# Minibinder substitutions against a ChrB C-terminal domain-containing protein

Target, a bacterial ChrB C-terminal domain-containing protein: MKWVTWENVGVDRMACAWLIRRFIDENAQFLFVPAGSDQLPQDAEGFDIPGTPYSHYRGHCSFHTLLHSFGLKDPVLHRLSRIVDEADTLQEIMLEPIAAGLDAICQGLRMTSDNDHEALEKGYMICEALYVQLAVEDLPAPGRSRV

Starting minibinder: SFEWLYSASPEELSRELLRLKAQGKEALRDVLDYLDREDARDAEEEANGTGEYTPEERAERRAARRDARRMIKRLLQ

Predicted complex (target, then binder):
């Protein structure tokens, strides 16, 4: 399926692209249109475009909207959603220590990429690494020596 | 003033912020300064139990400010 967003991707759109490809549509093809565009290509689903169903809503980032719209219950994804939400605004009281660092890295990844496709591929690696690390933190600690 | 942002749809917010950007990036920084003052006022009124907004209205206004900041960040990059 085709998914479209505005050019010059940042932290929310990188995380959204990861979520879509990893958990929603493994065959996702990503397209980009100039910032401010409200006309979508035929047969493409918008993400993080104002006024479309999978965009920021009531103060939450588009990743949060996707997570809830597709009924993804994974608590690791819900924690990642808070991290992305804080990274996307930078003016929030920070409950997630990694959020500012994640935003800085994602901005740097876009600046060192030749295009948004390359930026999304780099962002995919970062999101996957963070997801795996958060999943390890969420596991029960080994409680004792072996039985 | 930028009070209109509290009643804007996502499409209207995007359109108006783009219009302001076309006047120069300083216009968007003026919106950010307004949002900072509104956050500070909101925090003071909540701490003191004063002001004209209910908890629900305060939450809605905070959400609108977050949406505006998110859009402005995107437009200034």
């Amino acid at each position: 399926m085709k998914w479209v967003t505005w050019e010059n991707v940042g932290v929310d759109r990188m995380a959204c692209a990861w979520l879509i490809r990893r958990f929603i549509d493994e065959n996702a093809q990503f397209l980009f249109v100039p910032a401010g565009s409200d006309q979508l290509p035929q047969d493409a689903e918008g993400f993080d475009i104002p006024g479309t169903p999978y965009s920021h809503y009531r103060g939450h980032c588009s990743f949060h909207t996707l997570l809830h719209s597709f009924g993804l219950k994974d608590p690791v994804l819900h924690r990642l959603s808070r991290i992305v939400d804080e990274a996307d605004t930078l003016q929030e009281i920070m409950l997630e220590p990694i959020a500012a660092g994640l935003d800085a890295i994602c901005q740097g990844l876009r600046m060192t990429s030749d295009n948004d496709h390359e930026a999304l591929e780099k962002g995919y690696m970062i999101c996957e690494a963070l997801y795996v690390q958060l999943a390890v933190e969420d596991l029960p600690a080994p409680g004792r020596s072996r039985v | 003033s930028f009070e209109w942002l509290y009643s804007a749809s996502p499409e209207e917010l995007s359109r108006e912020l783009l219009r302001l950007k076309a006047q120069g990036k300083e216009a968007l920084r003026d919106v950010l300064d307004y949002l900072d003052r509104e956050d500070a006022r909101d925090a003071e009124e909540e701490a003191n139990g004063t002001g004209e907004y209910t908890p629900e209205e305060r939450a809605e206004r905070r959400a609108a400010r977050r949406d505006a900041r998110r859009m402005i960040k995107r437009l200034l990059q």

All structures and binding outcomes here were predicted by computation rather than measured.

## Helix 4 and the binder's other helices

The first mutant changed S to V at position 14, R to N at 70, K to R at 73 and Q to N at 77. S14 had rested on target P50, R70 and K73 had formed salt bridges with target D85, D88 and D103, and Q77 had grazed target N8 and R13. Predicted binding was greatly reduced, with no reliable placement on the target. Losing R70's charge may have contributed, but no substitution was isolated.

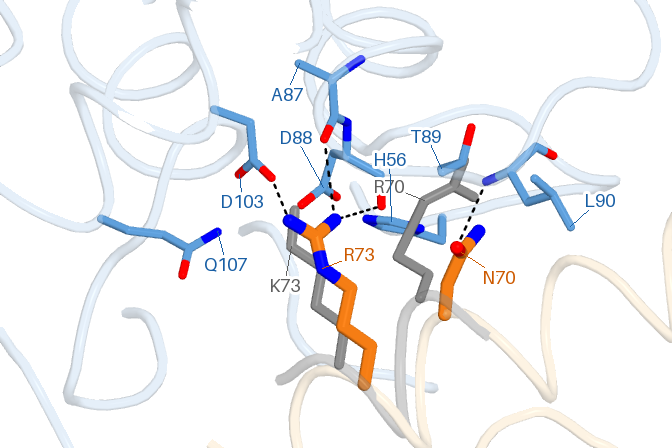
R to N at 70 and K to R at 73 near target H56, D88 and D103, with old side chains gray, new ones orange and target residues blue. Throughout, dashed lines are the polar contacts of just the one model drawn; the description keeps to bonds found in a majority of the models.

Next came R to Y at position 29, a helix 3 site without lasting target contact. The mutant was predicted to bind tighter and became the working design. Y29 made no steady contact either, so any effect was presumably indirect. Binder K73 gained target T89, while R74 gained a salt bridge with target D88 and left W6 and the D48 backbone.

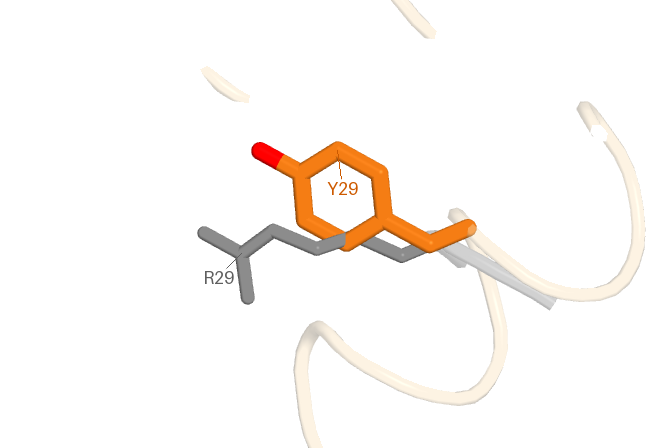
R to Y at 29, with no target residue close enough to draw.

E to Q at position 11 and S to G at 14 were combined with R to Y at 70 and R to E at 74. The first pair had touched target G51 and P50, and the arginines had paired with target D12, D48, D85 and D88. Against the working design, modelled binding was judged far worse. No credible complex emerged, possibly because two positive charges were removed, and a negative one added, beside those aspartates.

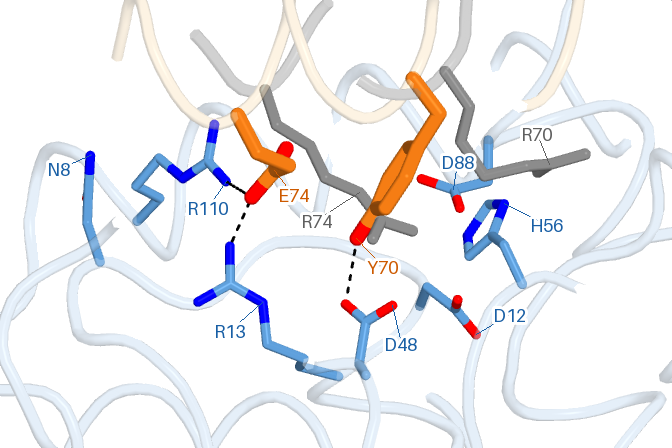
R to Y at 70 and R to E at 74 near target D12, D48 and D88.

## Helix 2 at the target's P50 loop

Another mutant carried E to R at position 11, S to E at 14, A to K at 63 and R to N at 69. The old residues had met target G51, P50, R58 and, faintly, L90 and Q91, respectively. Computed binding fell sharply, leaving the binder's position uncertain. Lysine beside target R58 might have been repelled, although any of the substitutions could have been responsible.

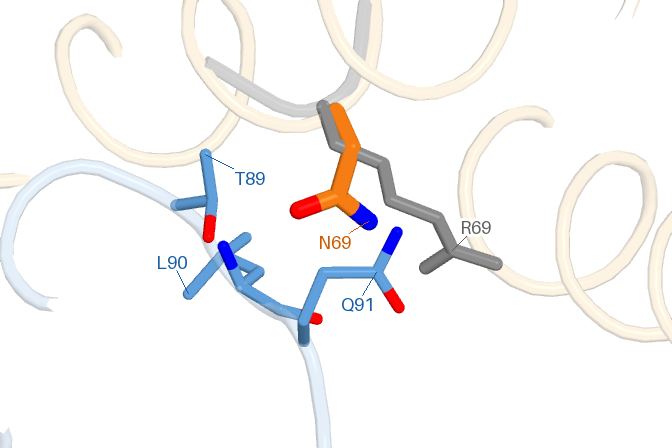
R to N at 69, overlaid on the earlier pose, near target T89, L90 and Q91.

S to E at position 14 was then paired with E to R at 60. S14 had lain against target P50, whereas E60 had no steady partner. This mutant was expected to bind much more weakly and did not dock convincingly. A long, charged side chain may have fitted poorly against proline, though position 14 was never changed alone.

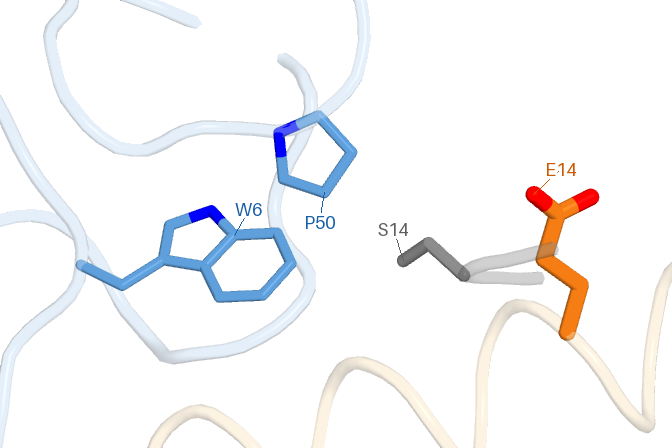
S to E at 14 near target W6 and P50.

## The surface around target G59 and D88

R to H at position 70 was tried alone. The arginine had touched target H56 and C61, hydrogen-bonded to the G59 backbone and formed salt bridges with D85 and D88. The prediction was worse than for the working design. H70 hydrogen-bonded to target H56 and D88, but both salt bridges and the G59 bond vanished, as did binder R74's bridge to D88. The shorter, largely neutral histidine probably compensated only in part.

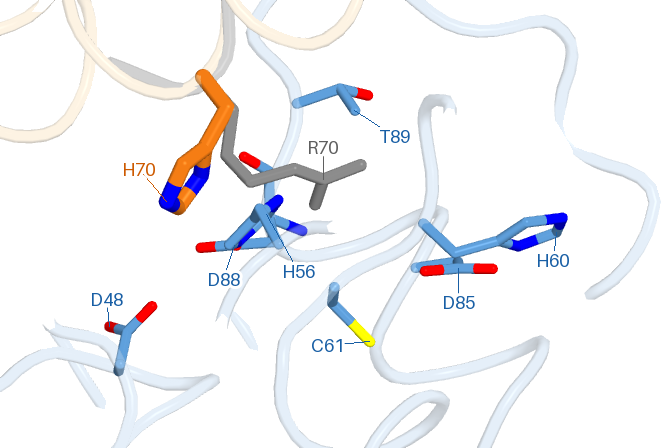
R to H at 70 near target H56, D85 and D88.

P to H at position 10 came with D to R at 67. P10 had sat on target P50, and D67 had hydrogen-bonded to the target's G59 backbone. Predicted binding dropped steeply, and no dependable arrangement was found. Both replacements were bulkier, and arginine could not accept a hydrogen bond as aspartate could, so either may have mattered.

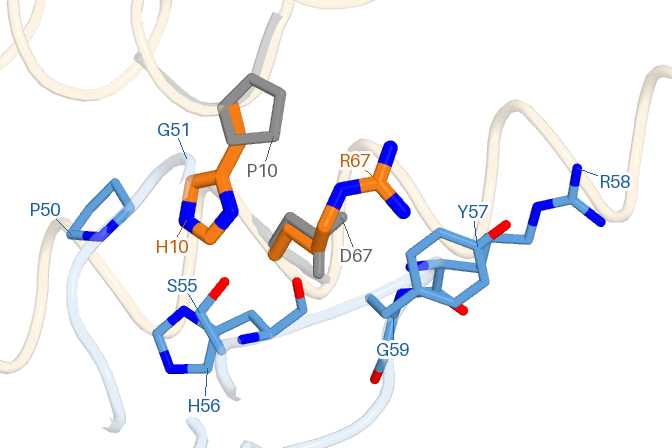
P to H at 10 and D to R at 67, overlaid on the earlier pose, near target P50 and G59.

The next substitutions were P to L at position 10, E to W at 11, A to S at 63 and R to E at 66. The originals had touched target P50, G51, R58 and G59, respectively, with R66 also bridging to D85. The mutant was modelled as a far weaker binder, without a trustworthy pose. Charge reversal near target D85 and crowding at P50 were both plausible causes.

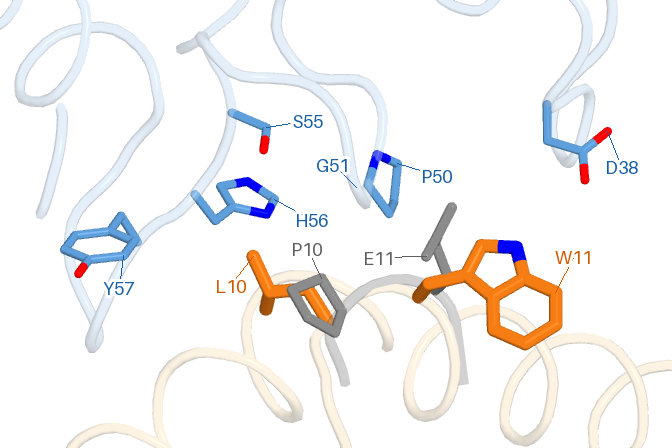
P to L at 10 and E to W at 11, overlaid on the earlier pose, near target P50 and G51.

## The binder's C-terminal end

R to Q at position 74 accompanied Q to K at 77. R74 had bonded to target D12, D48, D88 and H56, while Q77 had met the target's N8 backbone and R110. Computed binding was judged much poorer, and the complex was unresolved. Glutamine may have given up salt bridges with nothing in return, or lysine may have been repelled by target R110.

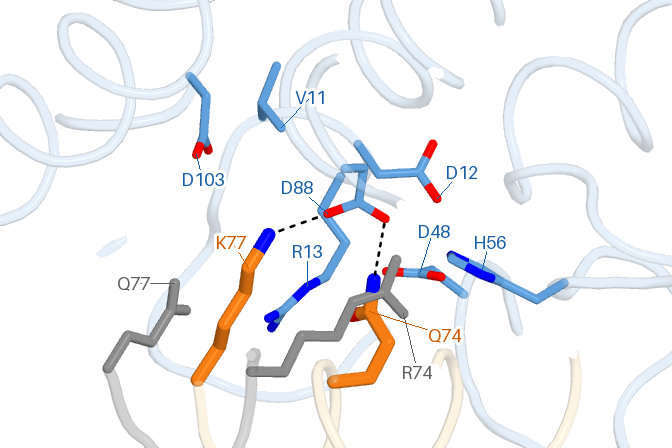
R to Q at 74 and Q to K at 77 near target D12, R13 and D48.

K to W at position 73 replaced a lysine that had lain along target D88, T89 and L90, bonding to the A87 backbone and D103. Predicted binding was greatly reduced by this substitution alone, with no convincing placement. The site probably suited a slender chain with a positive tip, which tryptophan lacked.

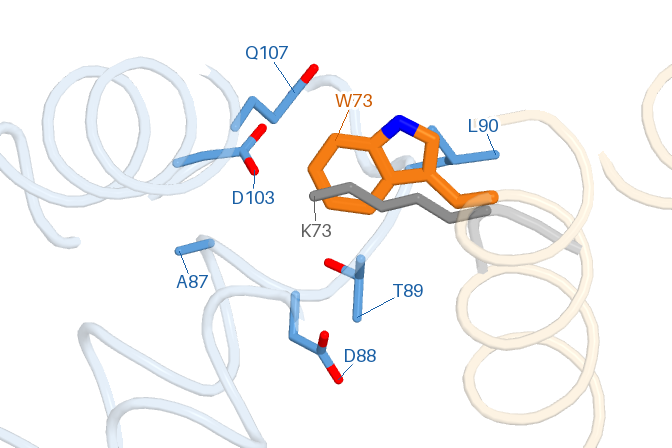
K to W at 73, overlaid on the earlier pose, near target A87, D88 and D103.

## The target's R58 loop and the patch around W6

One mutant combined S to A at position 14, L to I at 18, A to I at 63 and R to E at 69. S14 and A63 had leaned on target P50 and R58, L18 had brushed target G36, and R69 had skimmed L90 and Q91. It was expected to bind far more weakly and had no well-defined pose. The earlier contacts did not explain why.

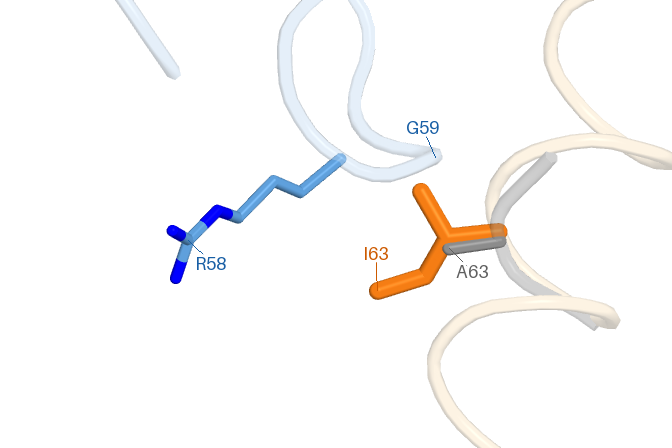
A to I at 63, overlaid on the earlier pose, near target R58 and G59.

A to E at position 63 was tested with R to Y at 74. A63 had touched target R58, and R74 had engaged target H56 and the neighboring aspartates. Modelled binding was judged better, making this the working design. E63 formed a salt bridge with target R58, while Y74 lay against target W6, N8, R13 and A35 and hydrogen-bonded to the E7 backbone. Charge pairing and aromatic packing together apparently outweighed the lost arginine contacts, though their shares were unknown.

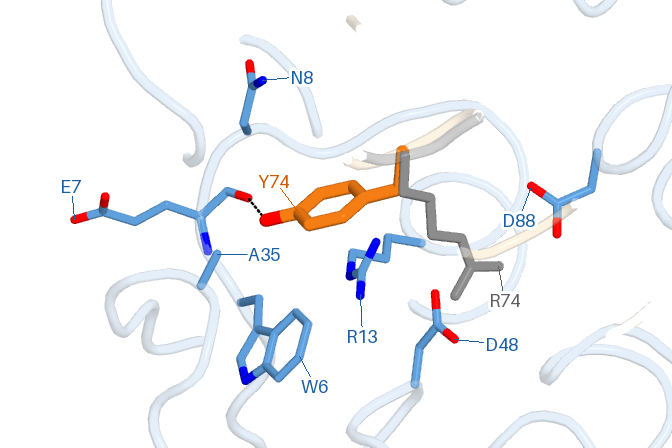
R to Y at 74 near target W6, E7, R13 and A35.

Next were L to F at position 18, D to R at 36, R to M at 66 and R to H at 70. L18 had only grazed target G36, D36 had lacked a partner, and both arginines had bonded to target G59 and D85, with R70 also reaching D88. Predicted binding improved, and all four were carried forward.

F18 covered target W6, A35 and G36, R36 paired with target E92, and M66 settled against target G59, T89 and Q91. H70 nestled among target H56, H60, C61 and T89, hydrogen-bonding to G59 and D88. Since histidine had been unfavorable alone in an earlier background, the gain may have come from the other substitutions or from the combination.

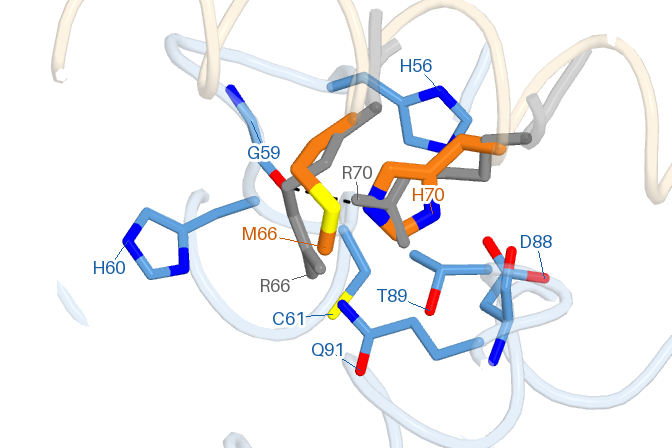
R to H at 70 and R to M at 66 near target H56, G59, D88 and T89.

## The target backbone at G59 and the ring of P50

D to A at position 67 replaced the aspartate bonded to the target's G59 backbone. The mutant was predicted to bind more weakly than the working design. A67 made no lasting contact, and binder H70 lost its own G59 bond and its contact with target H60. The aspartate had likely helped hold helix 4 against this loop.

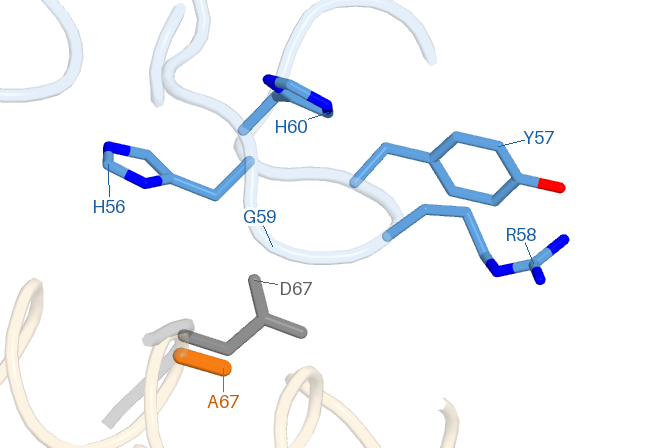
D to A at 67 near target R58, G59 and H60.

P to K at position 10 and D to N at 67 altered the residues touching target P50 and G59, respectively. Computed binding was judged far worse, with no reliable docking. Lysine may have suited the proline contact poorly, or asparagine may have been a weaker hydrogen-bond acceptor.

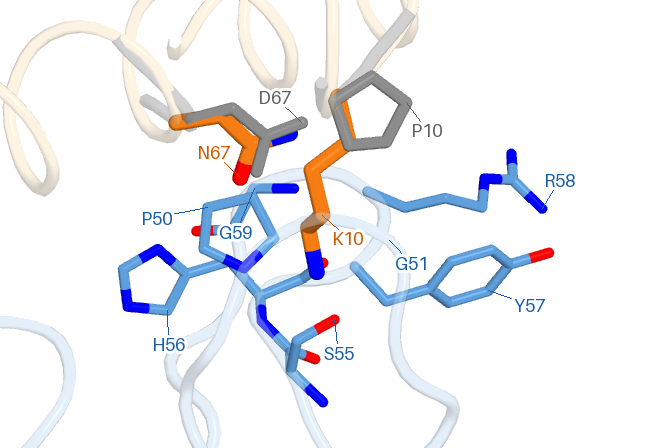
D to N at 67 and P to K at 10, overlaid on the earlier pose, near target P50 and G59.

P to F at position 10 changed the contact with target P50 alone. Predicted binding was reduced. F10 kept P50 and reached target H56, but binder M66 and R69 lost target T89, and H70 lost H60. The larger ring may have nudged the binder out of position.

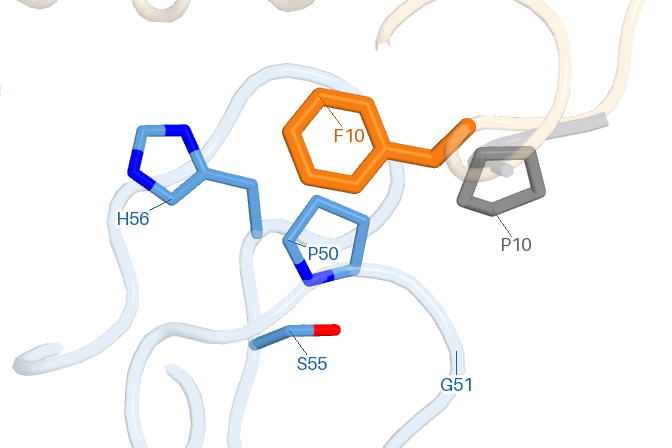
P to F at 10 near target P50 and H56.

## What the target wants from a binder

The best design overall had Y29, E63, Y74, F18, R36, M66 and H70. It was predicted to bind far better than the starting design, with a confidently modelled interface.

Its sequence: SFEWLYSASPEELSRELFRLKAQGKEALYDVLDYLRREDARDAEEEANGTGEYTPEERAERREARMDARHMIKYLLQ

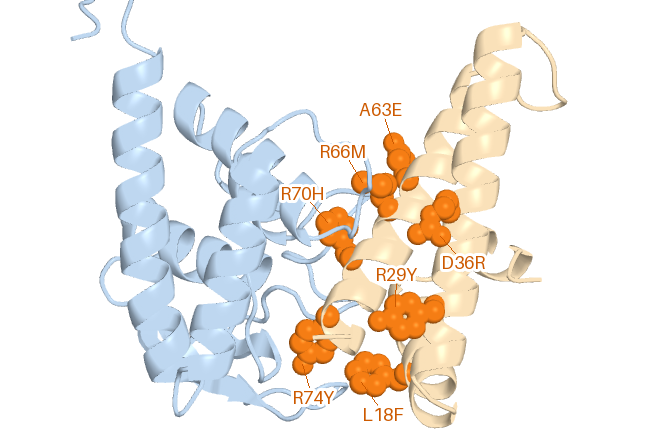
The final complex, with the target pale blue, the binder pale orange and substituted side chains as orange spheres.

The predictions favored an interface carried by helix 4, with lysine at 73 for target D103, aspartate at 67 for the G59 backbone and a hydrogen-bond donor at 70 for G59 and D88. Helix 2 did best with compact P10 and S14 against target P50. Aromatics at 18 and 74 beside target W6, methionine at 66 along T89, glutamate at 63 opposite R58 and arginine at 36 opposite E92 were favored in combinations. Tyrosine at 29 helped without steady contact.

The predictions argued against tryptophan at 73, alanine at 67, phenylalanine at 10 and histidine at 70 without accompanying changes. Every mutant altering position 11 or 14 also fared much worse, although each carried other substitutions.